Q: The target is a cupin type-2 domain-containing protein: MSIRTPRHLLFAGLALAFSLPALAHDESGEHEKITPLQEHALADVPGKKGLMVEVSYKPGQVSIPHLHQGAVFAYVLEGAVVSQLQGQQPVTYKAGDSWYEPANTPHLVSRNASESKPAKLLVWLLLDEKAPPLVPLKQ

The starting minibinder is: VDILPITDRELRMLAGMEPLMRRLQANPGDEEAQRGMRALMKAYREYLKREAAEQAAEEAARQ

Predicted complex (target, then binder):
């Protein structure tokens, strides 16, 4: 259940029905919302799949550090996010901006750049067919 | 609407996380690095809340 404002209980319940890892069913709403859009095995790239998701950040939301076991392309649909990959400087990306994450590069920080406005990303991932969408770094 | 800018304080906090991230990538069971990262993430979230409150207060004072 969301603790901030009236939330769409149906959507929260559906996310819990997917039985995602602990980061995905936090009742406090501490994690960004990940909505699957497309997932396809890639016949012309044997052993790989394409995964497309929408990522929504509540105002002030900060992701848990993680990595992806494949290439990632991110595009800002709404608002702004601050993103830093390991070994790079943090950057504020605004709506219309995009970035690339090489496979297995730790995503040190991913946060909403605003404490008052939501942010939303379109994210495309190229993964091994059996790979999870992300791997949280334990804390 | 207000974007919270990346400050020198934030840069220093992120720089402190970077070596812990490398340790956790090499060994996810590194308990010292886990504790360190957890403490830094807590301080980082508190810093962001404080910075946003200060910027909101400064904006209100200029209005």
């Amino acid at each position: 259940m969301s603790i901030r404002t009236p939330r769409h209980l149906l959507f929260a319940g559906l996310a819990l029905a997917f039985s995602l890892p602990a980061l995905a069913h936090d009742e406090s709403g501490e994690h960004e919302k990940i909505t699957p859009l497309q997932e396809h095995a890639l016949a012309d790239v044997p052993g790989k799949k394409g995964l497309m998701v929408e990522v929504s950040y509540k105002p002030g939301q900060v992701s848990i550090p993680h990595l992806h076991q494949g290439a990632v392309f991110a595009y800002v649909l709404e608002g702004a996010v601050v993103s830093q990959l390991q070994g790079q400087q943090p950057v504020t990306y605004k709506a219309g901006d995009s970035w690339y994450e090489p496979a297995n590069t730790p995503h040190l920080v991913s946060r909403n750049a605003s404490e008052s406005k939501p942010a939303k990303l379109l994210v495309w991932l190229l993964l091994d067919e059996k790979a999870p969408p992300l791997v949280p770094l334990k804390q | 609407v207000d974007i919270l800018p990346i400050t020198d304080r934030e840069l220093r906090m992120l720089a402190g996380m970077e070596p812990l991230m490398r340790r956790l990538q090499a060994n996810p069971g590194d308990e010292e690095a886990q504790r360190g990262m957890r403490a830094l993430m807590k301080a980082y979230r508190e810093y962001l809340k404080r910075e946003a409150a200060e910027q909101a207060a400064e904006e209100a004072a200029r209005q």

A: All structures and binding changes here are computed predictions, not laboratory measurements.

Q: After the substitution L11F, how well does this binder bind?

A: Far less well, by prediction. Leu11, in the binder's first helix, rests on target Pro90. With phenylalanine no reliable binding arrangement emerges, perhaps because the ring is too bulky.

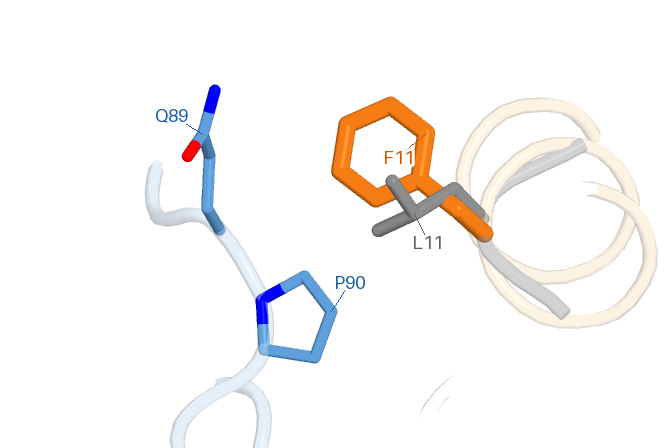
L11F beside target Gln89 and Pro90, with the old side chain gray, the new one orange and target residues blue. These views use one predicted model apiece and draw its polar contacts as dashes; the text goes by what most predictions agree on, which may be fewer bonds.

Q: Does the I3V, L4G variant bind less well than the running best?

A: Yes, it is predicted to bind far less well. In the binder's opening loop, Ile3 lies against target Ala80 and Lys94, while Leu4 pairs backbones with target Ala113. The variant finds no convincing position; reduced packing or glycine's flexibility could be responsible.

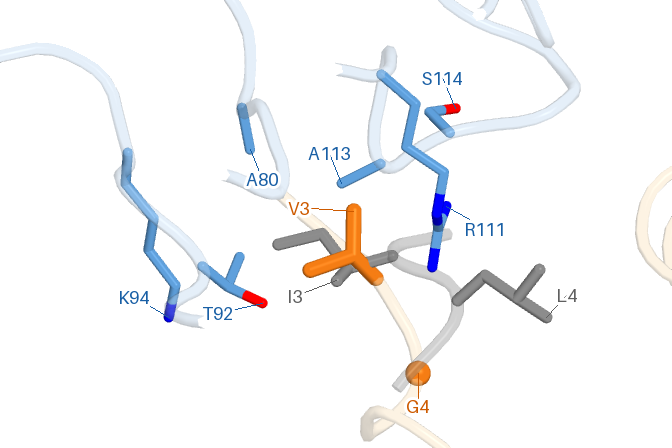
I3V and L4G near target Ala80, Lys94 and Ala113.

Q: M21V would impair recognition of the target. True?

A: Not true; predicted recognition improves, making this the running best. Met21, in the first helix, touches target Pro65, Gln86, Pro106, Leu108 and Leu137. Valine keeps only Pro106 and Leu137, but binder Glu18 now reaches target Leu108. A compact nonpolar side chain may let the helix settle better.

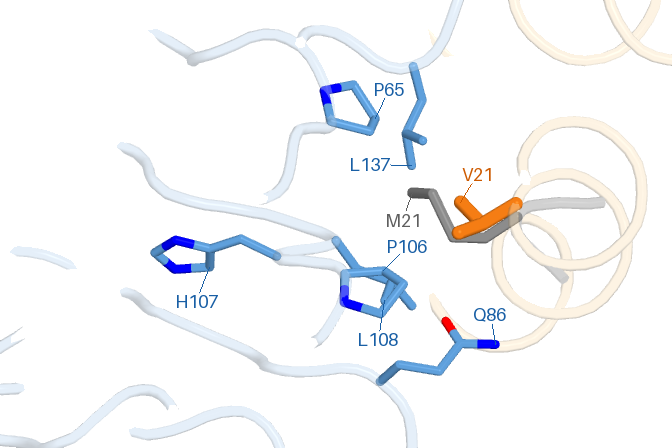
M21V among target Pro65, Pro106, Leu108 and Leu137.

Q: Is the Q25L, Q34M variant better, worse or tied?

A: Much worse, as modelled. In the first helix, Gln25 rests on target Pro106, which leucine only grazes. In the second, position 34 moves from target Gln139 to Lys138. Hydrogen bonds to target Gly87 and Gln139 also vanish, and neither substitution can be singled out.

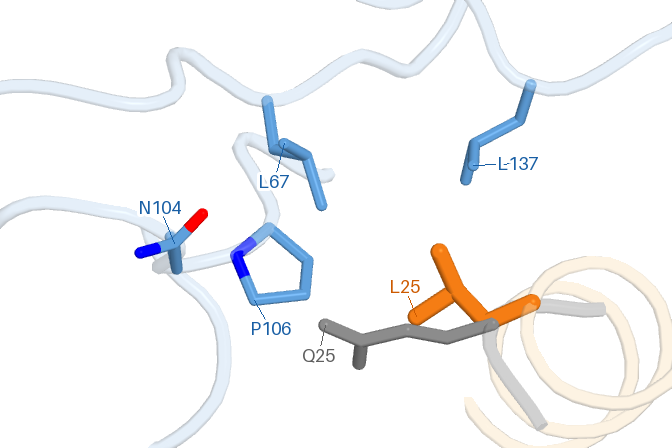
Q25L near target Leu67, Pro106 and Leu137.

Q: Should V21S with Q25M be considered a gain-of-binding variant?

A: No, it loses much of its predicted binding. Both positions leave target Pro106 as the binder docks differently: Ser21 hydrogen-bonds to target Trp124, and Met25 meets target Ala71 and Leu126. Losing valine's nonpolar surface may contribute.

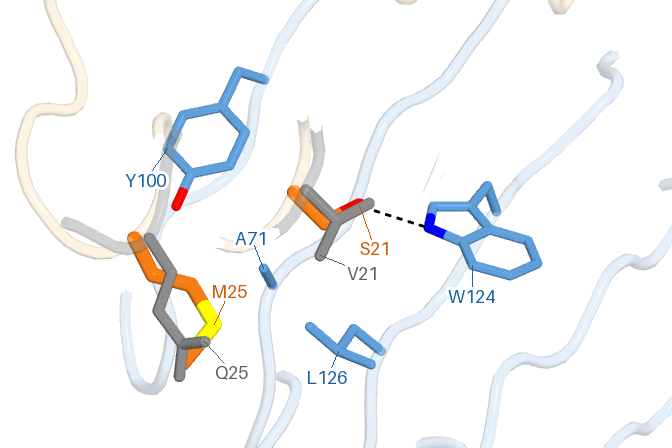
V21S and Q25M, superimposed on the earlier binder, near target Ala71, Trp124 and Leu126.

Q: After M17I and R38I, how well does the binder bind?

A: Probably far less well, with no dependable placement. Met17, in the first helix, only brushes target Leu108, while Arg38, in the second, hydrogen-bonds to the backbone of target Gln139. Isoleucine's side chain cannot make that bond and suits helices less, but the cause is unclear.

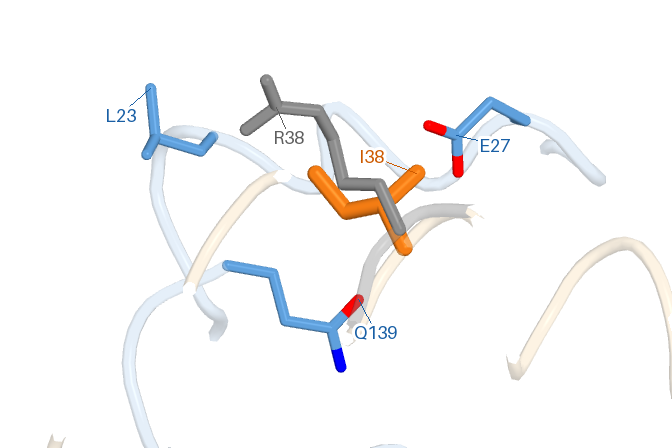
R38I, overlaid on the earlier complex, near target Gln139.

Q: Does the E10Y, Q25Y variant bind less well than the running best?

A: Yes, far less well in the prediction, which cannot place it with confidence. Tyrosine removes the charge behind first-helix Glu10's salt bridge to target Arg111, and adds bulk where Gln25 meets target Pro106. Either could matter.

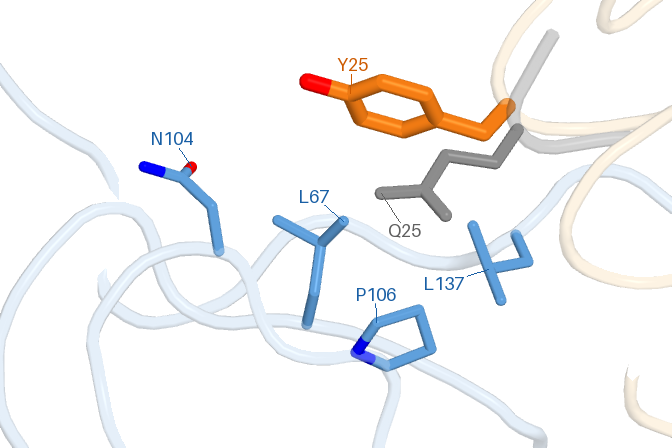
Q25Y, overlaid on the earlier complex, near target Leu67 and Pro106.

Q: L14F would impair recognition. True?

A: True, predicted recognition suffers badly. Leu14, midway along the first helix, sits on target Pro90 and Val109. Phenylalanine keeps both and adds target Gln84, but the binder shifts, losing contacts with target Gln86, Gly87 and Leu108. The ring seems too large.

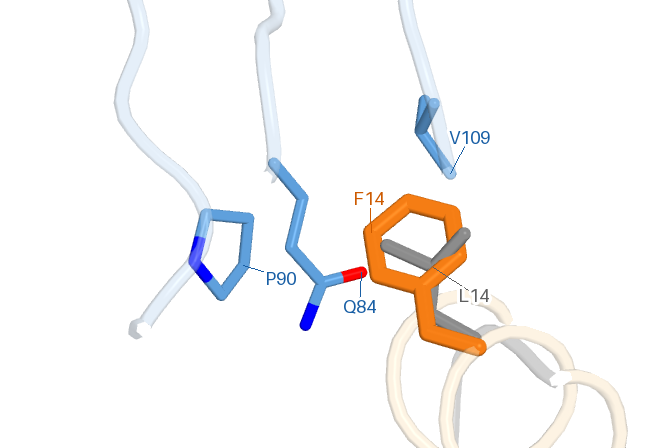
L14F against target Gln84, Pro90 and Val109.

Q: How would you tag L14E with A52R: better, worse or tie?

A: Far worse, by prediction, with no credible docking. Glutamate brings charge to Leu14's nonpolar patch on the target, a likely cost. Arginine replaces little Ala52 in the second helix, next to target Glu115, but their separate effects are unknown.

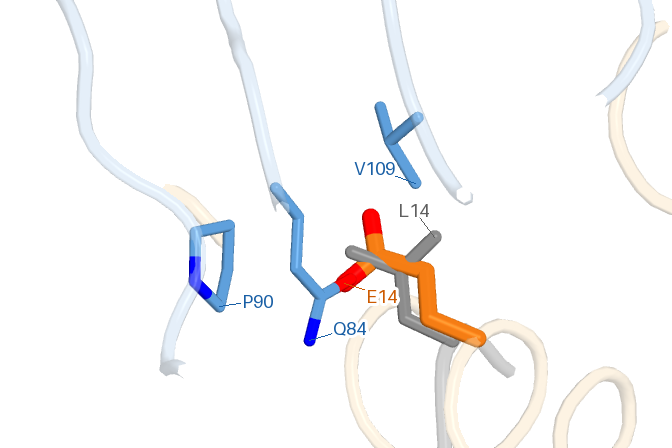
L14E beside target Gln84, Pro90 and Val109.

Q: Should E18Y be considered a gain-of-binding variant?

A: No, computed binding drops sharply. Glu18, in the first helix, hydrogen-bonds to target Gln86 and Gly87 and touches target Leu108. Tyrosine leaves the binder's position uncertain, possibly because its ring cannot fit beside that loop.

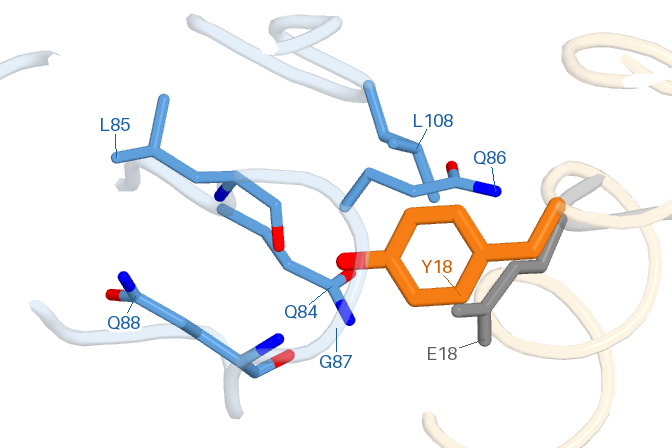
E18Y, overlaid on the earlier complex, near target Gln86, Gly87 and Leu108.

Q: After V21L and L48A, how well does the binder bind?

A: Far less well is the expectation, and no trustworthy complex forms. Leucine may crowd Val21's spot on target Pro106 and Leu137, while alanine trims second-helix Leu48, which leans on target Arg111.

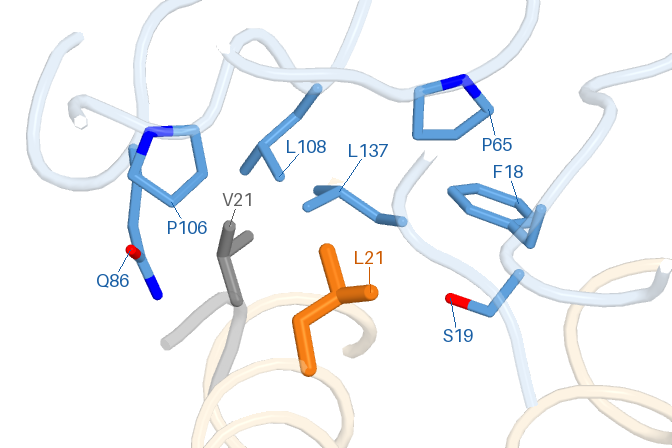
V21L among target Pro65, Pro106, Leu108 and Leu137.

Q: Does the E18D variant bind less well than the running best?

A: No, it is predicted to bind about as well, and is not kept. Aspartate gives up target Gly87 and Leu108 but still hydrogen-bonds to target Gln86, which suggests a shorter acid suffices.

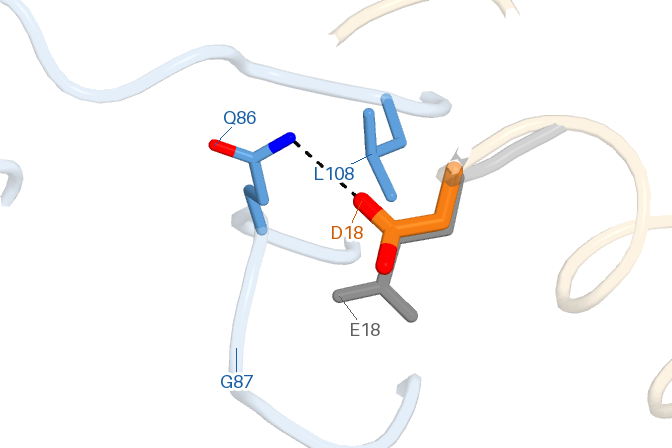
E18D beside target Gln86, Gly87 and Leu108.

Q: R38S would impair recognition. True?

A: Not true; predicted recognition holds steady, and the running best stands. Serine loses Arg38's hydrogen bond and packing with target Gln139, merely skimming target Lys138. That bond therefore looks dispensable.

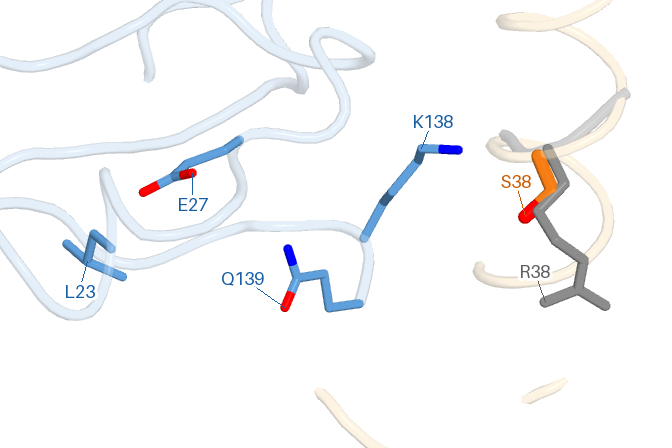
R38S near target Lys138 and Gln139.

Q: Is Q34K with L48R better, worse or tied?

A: Much worse, as computed. Lys34 keeps glutamine's contact with target Gln139. Arg48 gains a salt bridge to target Glu115 but puts positive charge beside target Arg111, where leucine was neutral. Binder Leu4 also loses its backbone bond to target Ala113. Repulsion is plausible, though not isolated.

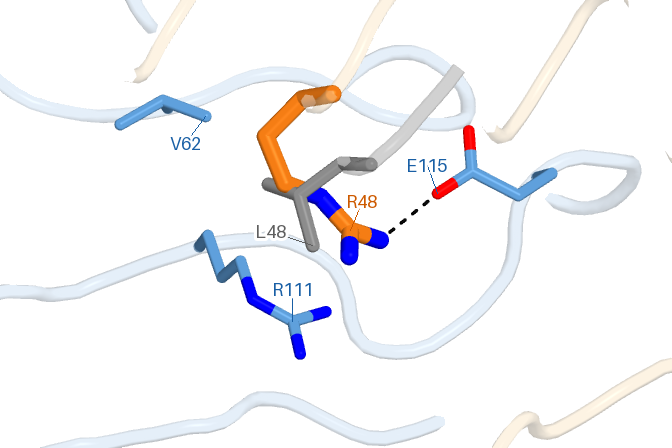
L48R near target Val62, Arg111 and Glu115.

Q: Should R22D with R45K be considered a gain-of-binding variant?

A: Yes, it gains predicted binding and becomes the running best. In the first helix, Arg22 only leans on target Gln86, whereas aspartate hydrogen-bonds to it. In the second, Lys45 rests on target Val62 as arginine does. The new bond may explain the gain, but the substitutions come together.

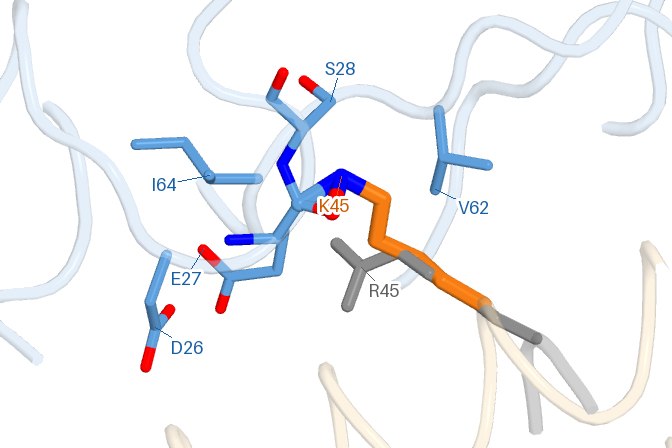
R45K near target Val62 and Ile64.

Q: After M13Y, how well does the binder bind?

A: Probably about as well as before, so Met13 stays. Neither side chain at this first-helix position makes lasting contact with the target, which may explain the tolerance.

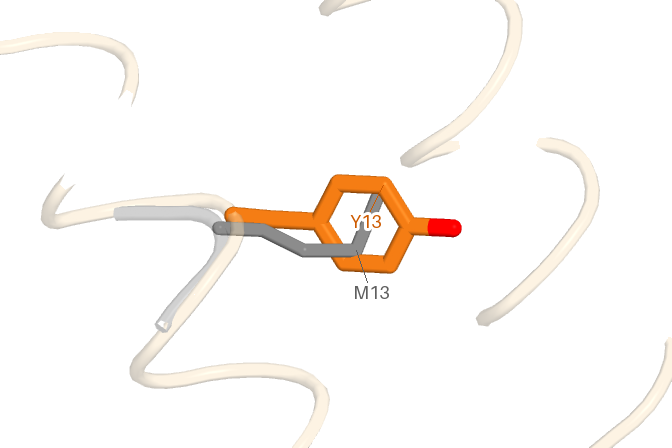
M13Y, with no target residue close enough to draw.

Q: Does the D2L, M41R variant bind less well than the running best?

A: Yes, modelled binding is far weaker, and the binder docks differently. In the opening loop, Asp2 has a salt bridge to target Lys117 and a backbone bond to target Ser114; leucine keeps neither. Second-helix Met41 covers target Pro65, whereas arginine just grazes target Gln61. Either loss could contribute.

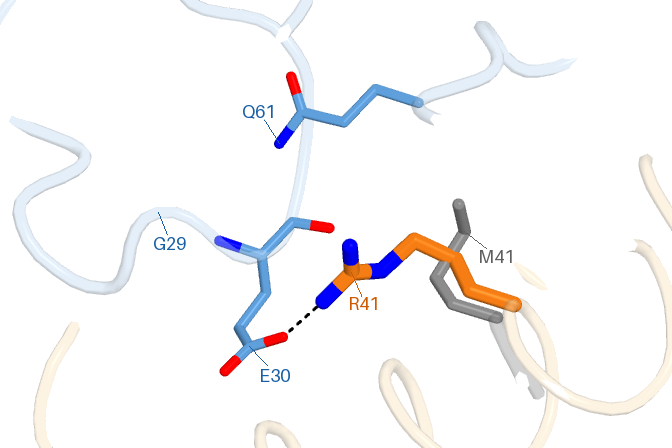
M41R, superimposed on the earlier binder, near target Gln61.

Q: I3E with L4V would impair recognition. True?

A: True, predicted recognition is impaired, and the variant is dropped. Position 3 leaves target Ala80 and Lys94 for Ala113. Val4 keeps the backbone bond to target Ala113 and adds one to target Arg111, which apparently does not compensate.

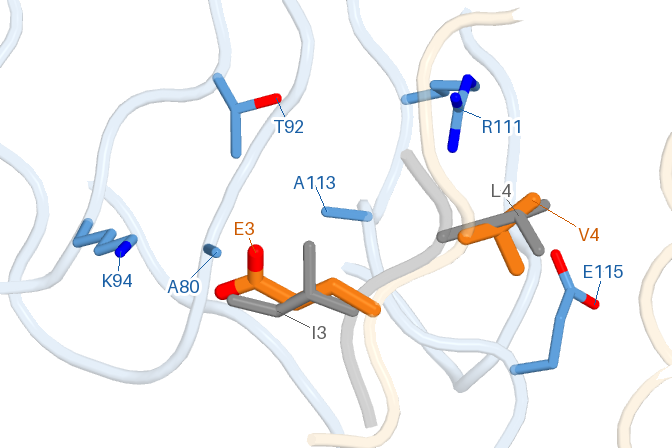
I3E and L4V near target Ala80, Lys94, Arg111 and Ala113.

Q: Which design is best overall?

A: The one carrying M21V, R22D and R45K, predicted with a confident interface to bind far better than the start: VDILPITDRELRMLAGMEPLVDRLQANPGDEEAQRGMRALMKAYKEYLKREAAEQAAEEAARQ

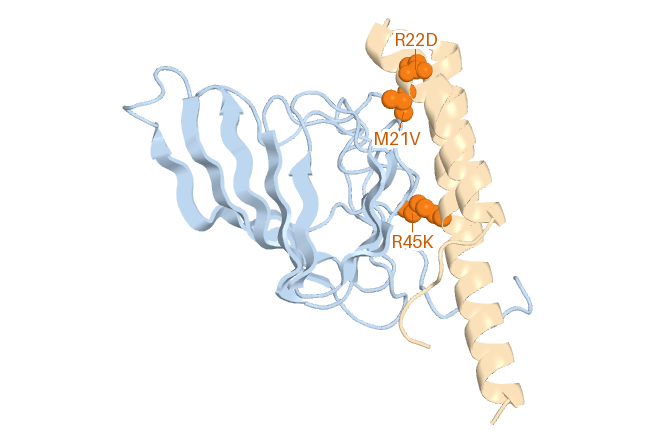
The final complex, with the target pale blue, the binder pale orange and the changed side chains as orange spheres.

Q: What does this target want from a binder?

A: The predictions favor closely fitting nonpolar side chains on the first helix: Leu11 and Leu14 on target Pro90, and compact Val21 on target Pro106, Leu108 and Leu137. Acids at binder positions 18 and 22 suit the loop around target Gln86.

Evidence from paired substitutions is less certain, but supports keeping Asp2 by target Lys117, Ile3 on target Ala80, Gln25 on target Pro106, Met41 on target Pro65, and Glu10 and Leu48 at target Arg111. Binder Tyr44 also hydrogen-bonds to that arginine, though it is never varied.

Binder positions 13 and 38 tolerate tyrosine and serine, respectively. The predictions disfavor aromatic rings at 11, 14 and 18, and probably charge at 14 or positive charge beside target Arg111.